The target was bacterial ketosteroid isomerase: MHNDLQLIKDLYAAAEGKTLDVEKFVSFFAEDAYVRNVPAEVEFRGADIATVASSMATAFPDVHRELFSTYVTDGVVIVELAIRGTHKGDLVTPTGIIPPTGKTIDVPCCDVFHIEDGKVVSFHCYNAASIMQQQLSRPD

The starting antibody Fv, with each chain numbered sequentially, was: VH: QVQLQESGPGLVKPSETLSLTCTVSGFLVAGNILHWVRQAPGKGLEWLGVIYPLDFTKYNTPFTSRLTISVDTSKNQFSLKLSSVTAADTAVYYCARSKDNAFDHWGQGTLVTVSS VL: EIVLTQSPDFQSVTPKEKVTITCRASQSKKSFFHWYQQKPDQSPKLLIKHATELESGIPSRFSGSGSGTDFTLTINSLEAEDAATYYCQQYRRFRVTFGQGTKLEIK

All structures and binding outcomes described here came from computation, and none was measured.

The first candidate carried the heavy-chain swap L54A, in CDR-H2, and the modelled interaction got much stronger. Leu54 had rested against Ser54 and Ala57 of the target. Alanine kept the Ser54 contact and gave up Ala57, while its backbone formed a hydrogen bond to target Thr58. Next door, heavy-chain Pro53 gained packing and a backbone hydrogen bond with target Ser54, and heavy-chain Ile33 reached target Asp48. The gain probably came from the loop settling against this helical stretch in a way that let its backbone take part. This candidate became the current lead.

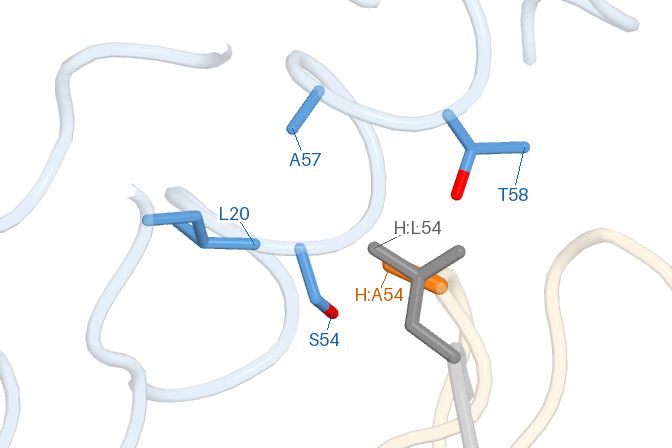
Heavy-chain L54A beside target Leu20, Ser54, Ala57 and Thr58, with the old side chain in gray, the new one in orange and target residues in blue. Here and below, any dashes link polar atoms that lie close in one sampled model; the description keeps to bonds found in a majority of the models.

Heavy-chain A54F/F56V was predicted to impair binding severely. Phe54 spread over target Leu20, Ser54, Ala57 and Thr58, but the backbone hydrogen bond to Thr58 disappeared. Further along CDR-H2, Phe56 had lain against target Val22 and Glu23, whereas valine only grazed Val22. Heavy-chain Ile33 also lost target Asp48. Broader contact at position 54 evidently did not make up for these losses, although the damage could not be divided between the two swaps. Neither was kept.

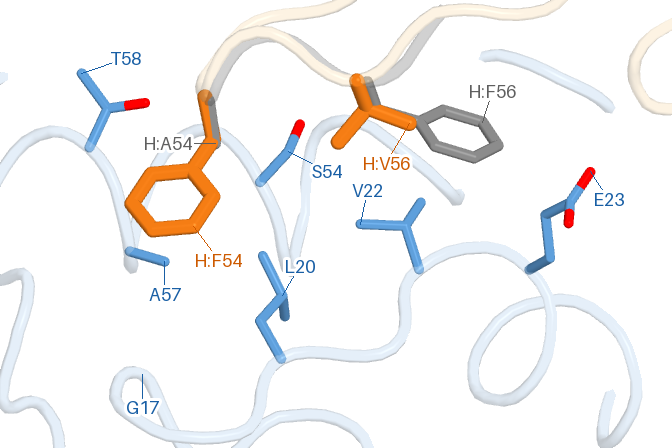
Heavy-chain A54F/F56V with target Leu20, Val22, Glu23, Ser54, Ala57 and Thr58.

With heavy-chain N101R, in CDR-H3, the modelled interaction became far weaker. Asn101 had hydrogen-bonded to the backbone of target Arg45 and Ala47, where a loop runs into a helix. Arginine merely leaned on Arg45. The light chain gained some packing but lost the salt bridge from its Lys30 to target Asp32, the contact of its Phe32 with target Gly46, and the hydrogen bond from its Arg93 to the backbone of target Phe29. A long, positive side chain seemed a poor fit for a site where a short polar one could bond directly to the backbone. Asn101 stayed.

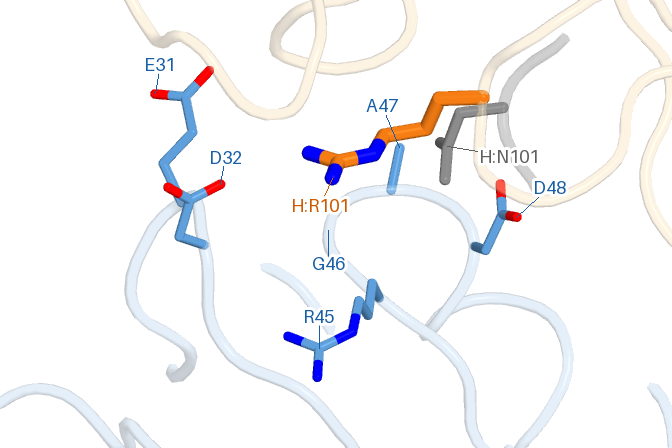
Heavy-chain N101R near target Arg45, Gly46, Ala47 and Asp48, with Glu31 and Asp32 also drawn.

The light-chain swap F33L was predicted to be harmless, but no help. Neither phenylalanine nor leucine made a lasting contact with the target from this CDR-L1 position. Elsewhere, heavy-chain Tyr52 lost its packing against target Ala47, and light-chain Phe94 lost target Ala50, at no apparent cost. The current lead remained the design with heavy-chain L54A alone.

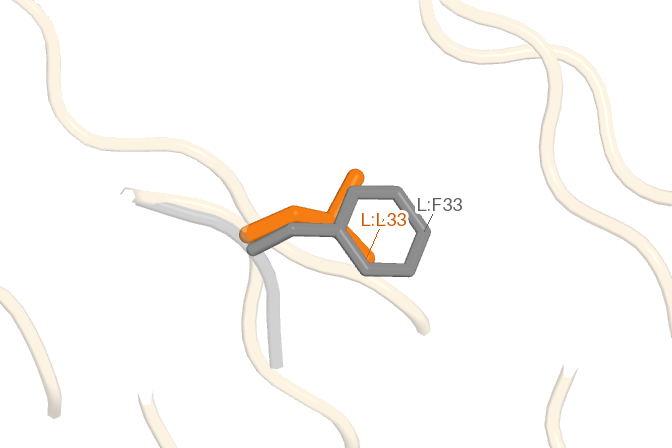
Light-chain F33L, with no target residue near enough to be drawn.

Light-chain R92K, in CDR-L3, left the modelled interaction about as strong as before. Arg92 had formed a salt bridge with target Glu31, and lysine preserved it while also packing against that residue. Either positive side chain appeared able to serve this acidic loop. The swap was not carried forward.

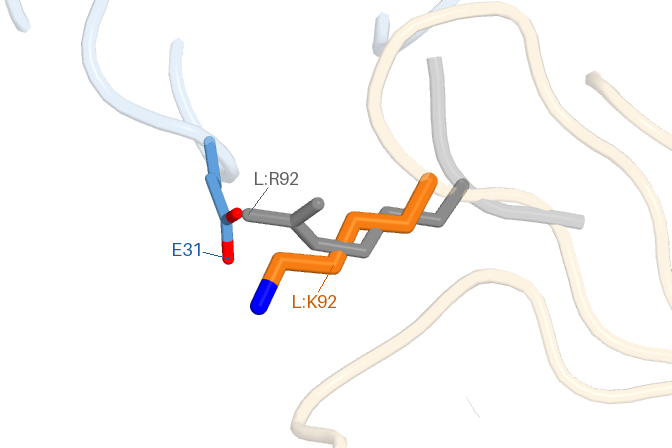
Light-chain R92K next to target Glu31.

Light-chain S31D made little difference to predicted binding. This CDR-L1 position had no stable target contact before or after, but the pose shifted. Light-chain Lys30 lost its salt bridge to target Asp32, and light-chain Phe32 moved from target Gly46 to Glu31. In the heavy chain, Asn101 lost its hydrogen bond to target Arg45, while Pro53 picked up target Thr51. Several of these losses had also accompanied heavy-chain N101R, so they alone probably did not explain that candidate's large decline. Ser31 was retained.

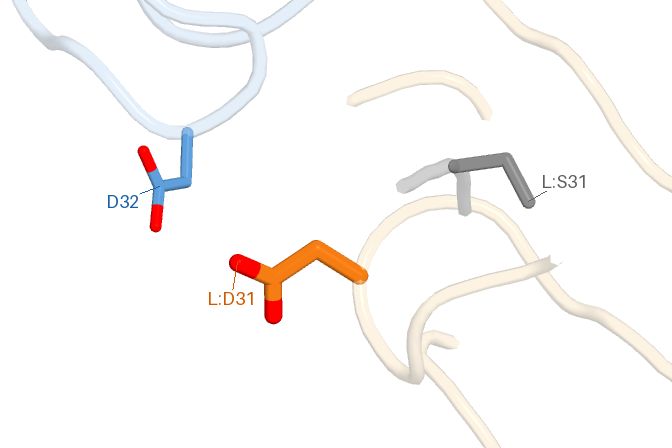
Light-chain S31D near target Asp32, with the earlier binder superimposed on the new pose.

Heavy-chain A30S together with light-chain F33L was predicted to improve binding. In CDR-H1, Ala30 had simply touched Asp90, in a target loop. Serine kept that contact and added a hydrogen bond, as suits a small hydroxyl donor beside a carboxylate. Light-chain Leu33 again made no lasting target contact, and the packing on target Ala47 and Ala50 that it had cost before was lost again. Since F33L alone had been neutral on the same lead, the serine was the likely source of the gain, though it was not tested separately. Both swaps entered the current lead.

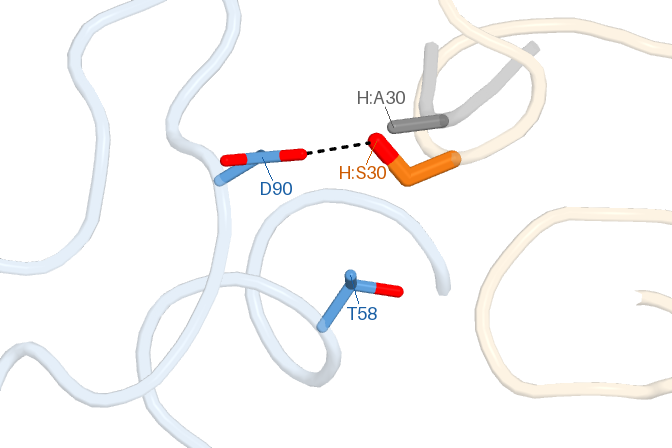
Heavy-chain A30S with target Thr58 and Asp90.

The heavy-chain pair Y52L/F56V made the modelled interaction much weaker. Tyr52 had packed against target Ala50, but leucine only brushed Ala50 and Ser54. Val56 still met target Val22 but no longer reached Glu23. Light-chain Phe94 regained target Ala50, while light-chain Arg93 lost its hydrogen bond to the backbone of target Phe29. Replacing both CDR-H2 rings with smaller aliphatic groups probably left the target's helical surface poorly covered. The candidate was set aside.

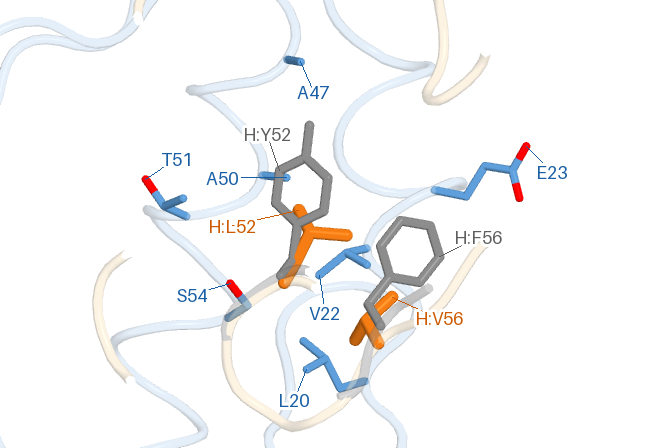
Heavy-chain Y52L/F56V facing target Val22, Glu23, Ala47, Ala50, Thr51 and Ser54.

Combining heavy-chain F56V with light-chain R92K was predicted to be harmful. Once more, valine held target Val22 and let go of Glu23. Lys92 packed against target Glu31, this time without a salt bridge, which light-chain Lys29 supplied instead, and light-chain Phe94 gained target Ala50. R92K had been neutral on an earlier lead, whereas each candidate containing F56V had fared worse. This pointed to the missing Phe56 ring as the likelier cause, without isolating it. The current lead was unchanged.

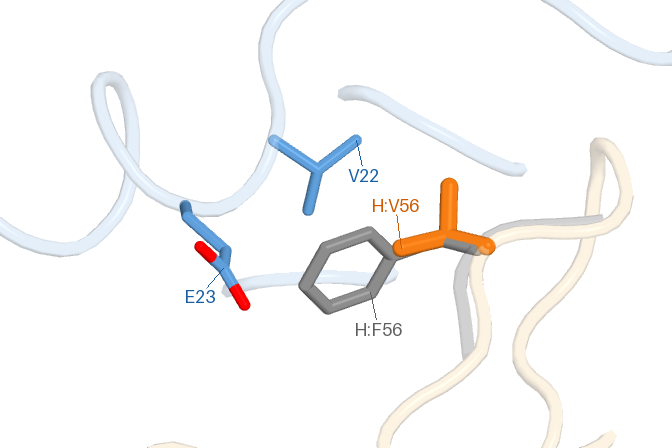
Heavy-chain F56V beside target Val22 and Glu23.

Heavy-chain G31V, in CDR-H1, was predicted to be helpful. Glycine, lacking a side chain, had made only glancing contact with target Val92. Valine packed against both that strand residue and target Asp90, and heavy-chain Tyr52 gained a hydrogen bond to the backbone of target Ala47. A compact hydrophobic group plausibly filled space that glycine had left open beside the target's valine. The swap joined heavy-chain A30S/L54A and light-chain F33L in the current lead.

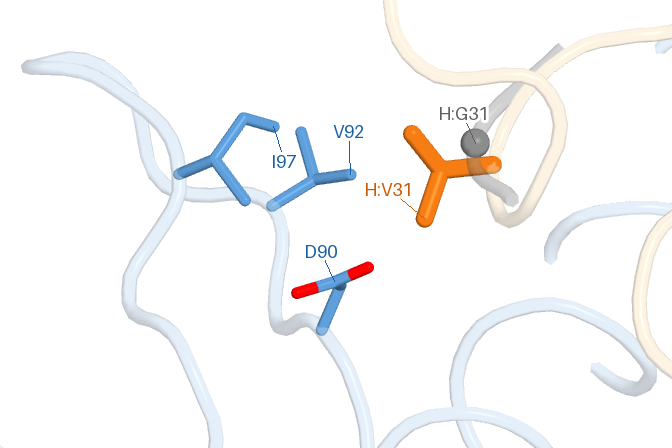
Heavy-chain G31V with target Asp90, Val92 and Ile97.

After heavy-chain N101D, the modelled interaction was essentially unchanged. Aspartate kept the hydrogen bond to the backbone of target Ala47, lost the one to Arg45 and packed against Gly46. It also placed a negative charge near target Asp48. Heavy-chain Tyr52 lost its new hydrogen bond, and light-chain Arg92 its packing on target Glu31. Set against the arginine result, this tolerance suggested that a short side chain able to bond to Ala47 mattered more here than neutrality. The current lead kept asparagine.

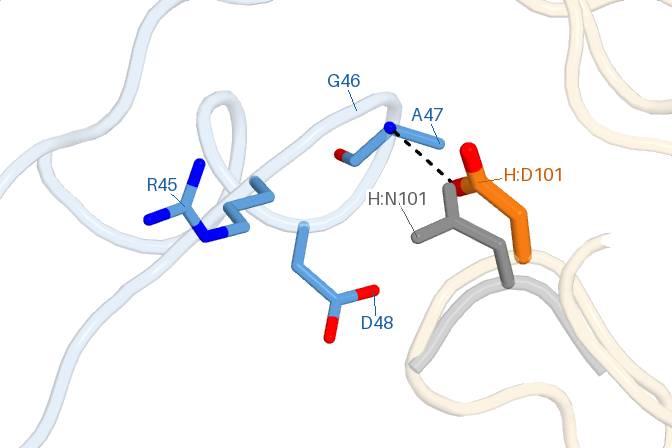
Heavy-chain N101D alongside target Arg45, Gly46, Ala47 and Asp48.

Heavy-chain A54H was predicted neither to improve nor to impair binding. Histidine added target Leu20 and Ala57 to the existing Ser54 contact and preserved the backbone hydrogen bond to Thr58. Position 54 could therefore accept a ring, and small size alone did not explain the earlier benefit of alanine. The outcomes tracked the Thr58 bond more closely, since it was present with alanine and histidine and absent with leucine and phenylalanine, although phenylalanine had been tried only with a second swap. Ala54 remained.

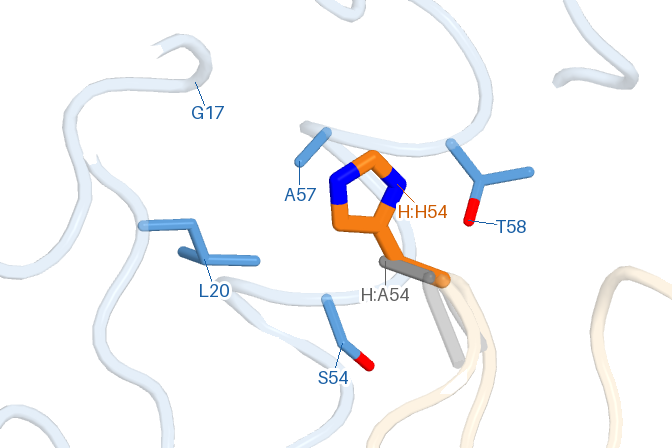
Heavy-chain A54H among target Gly17, Leu20, Ser54, Ala57 and Thr58.

The candidate with light-chain Y91L, in CDR-L3, roughly matched the current lead in predicted binding. Leucine sat against target Ala47 just as tyrosine had. Heavy-chain Tyr52 exchanged its hydrogen bond to that residue for packing, and light-chain Phe94 lost target Val22. Covering the alanine's methyl group from position 91 apparently required neither a ring nor a hydroxyl. The swap was not adopted.

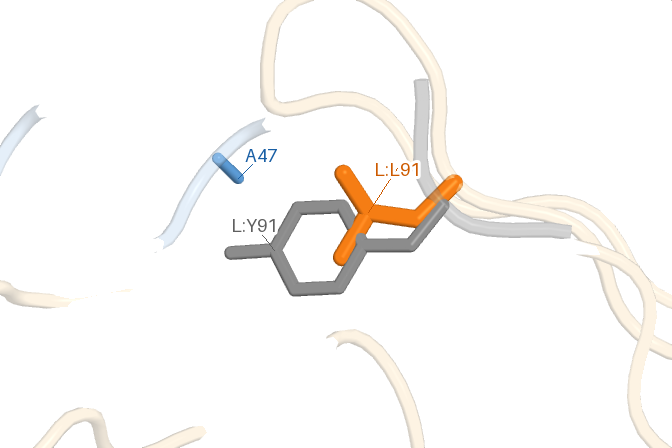
Light-chain Y91L against target Ala47.

Heavy-chain L28Y, in CDR-H1, was predicted to be neutral. Leu28 had contacted target Asp90 and Ile97, whereas tyrosine kept only Ile97. The hydrogen bond from heavy-chain Tyr52 to target Ala47 again vanished without evident penalty. Both side chains offered nonpolar surface to the isoleucine, which may have been all this position needed. Leucine stayed in place.

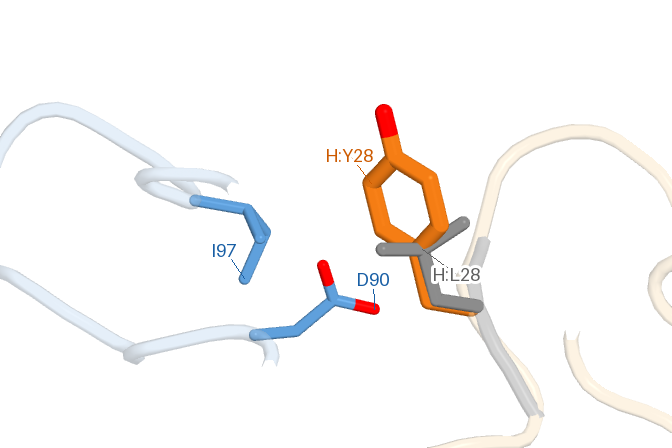
Heavy-chain L28Y near target Asp90 and Ile97.

Heavy-chain Y52T weakened the modelled interaction sharply. Tyr52 had packed on target Ala50 and Thr51 and hydrogen-bonded to the backbone of Ala47, while threonine managed only a faint contact with Ser54. The losses spread: heavy-chain Val31 left target Asp90, and light-chain Phe94 left target Val22 and Glu23, although light-chain Arg93 gained a hydrogen bond to the backbone of target Val26. Other candidates had shed the tyrosine's hydrogen bond harmlessly, so the ring's packing, and perhaps its support of the overall pose, seemed the more important loss. The swap was rejected.

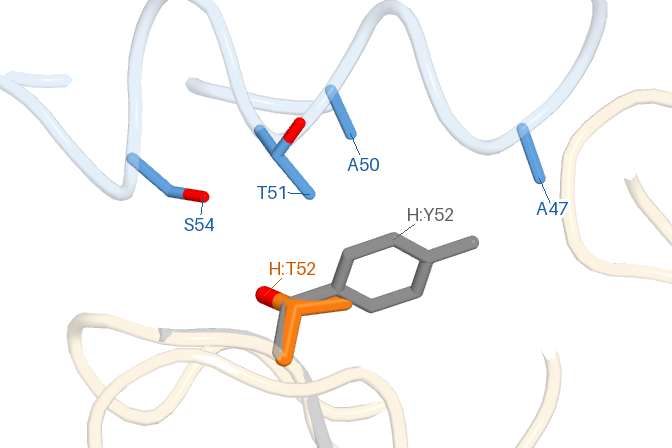
Heavy-chain Y52T with target Ala47, Ala50, Thr51 and Ser54.

The best design overall carried heavy-chain A30S/G31V/L54A and light-chain F33L. Its modelled interaction was far stronger than that of the starting antibody, and its interface was predicted with confidence. Its sequence was: VH: QVQLQESGPGLVKPSETLSLTCTVSGFLVSVNILHWVRQAPGKGLEWLGVIYPADFTKYNTPFTSRLTISVDTSKNQFSLKLSSVTAADTAVYYCARSKDNAFDHWGQGTLVTVSS VL: EIVLTQSPDFQSVTPKEKVTITCRASQSKKSFLHWYQQKPDQSPKLLIKHATELESGIPSRFSGSGSGTDFTLTINSLEAEDAATYYCQQYRRFRVTFGQGTKLEIK

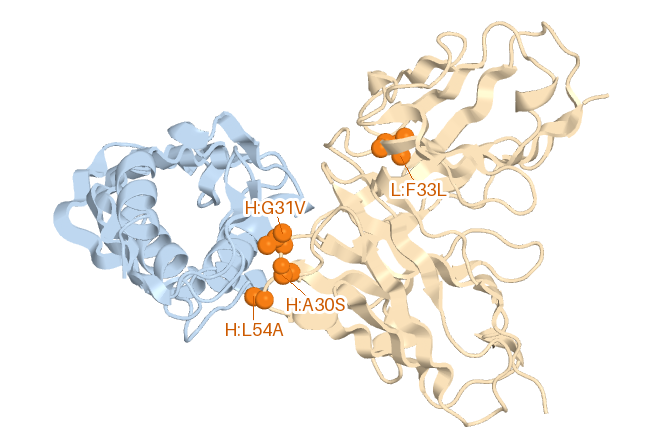
The whole final complex, with the target in pale blue, the binder in pale orange and side chains that differ from the start as orange spheres.

Against this target, the predictions favored a heavy-chain CDR-H2 with aromatic rings at positions 52 and 56, covering target Ala50 and Thr51 and target Val22 and Glu23, respectively. At heavy-chain position 54 they favored a residue, such as alanine or histidine, that allowed the backbone bond to target Thr58. In CDR-H1 they preferred a small hydrogen-bond donor at position 30 for target Asp90 and a compact hydrophobic group at 31 for target Val92. Heavy-chain position 101 did best with a short polar side chain reaching the backbone of target Ala47. The light chain was tolerant where tested, accepting tyrosine or leucine at 91 and either arginine or lysine at 92, opposite target Glu31. The predictions argued against shrinking the CDR-H2 rings, placing arginine at heavy-chain position 101, or giving up the Thr58 bond for extra side-chain contact.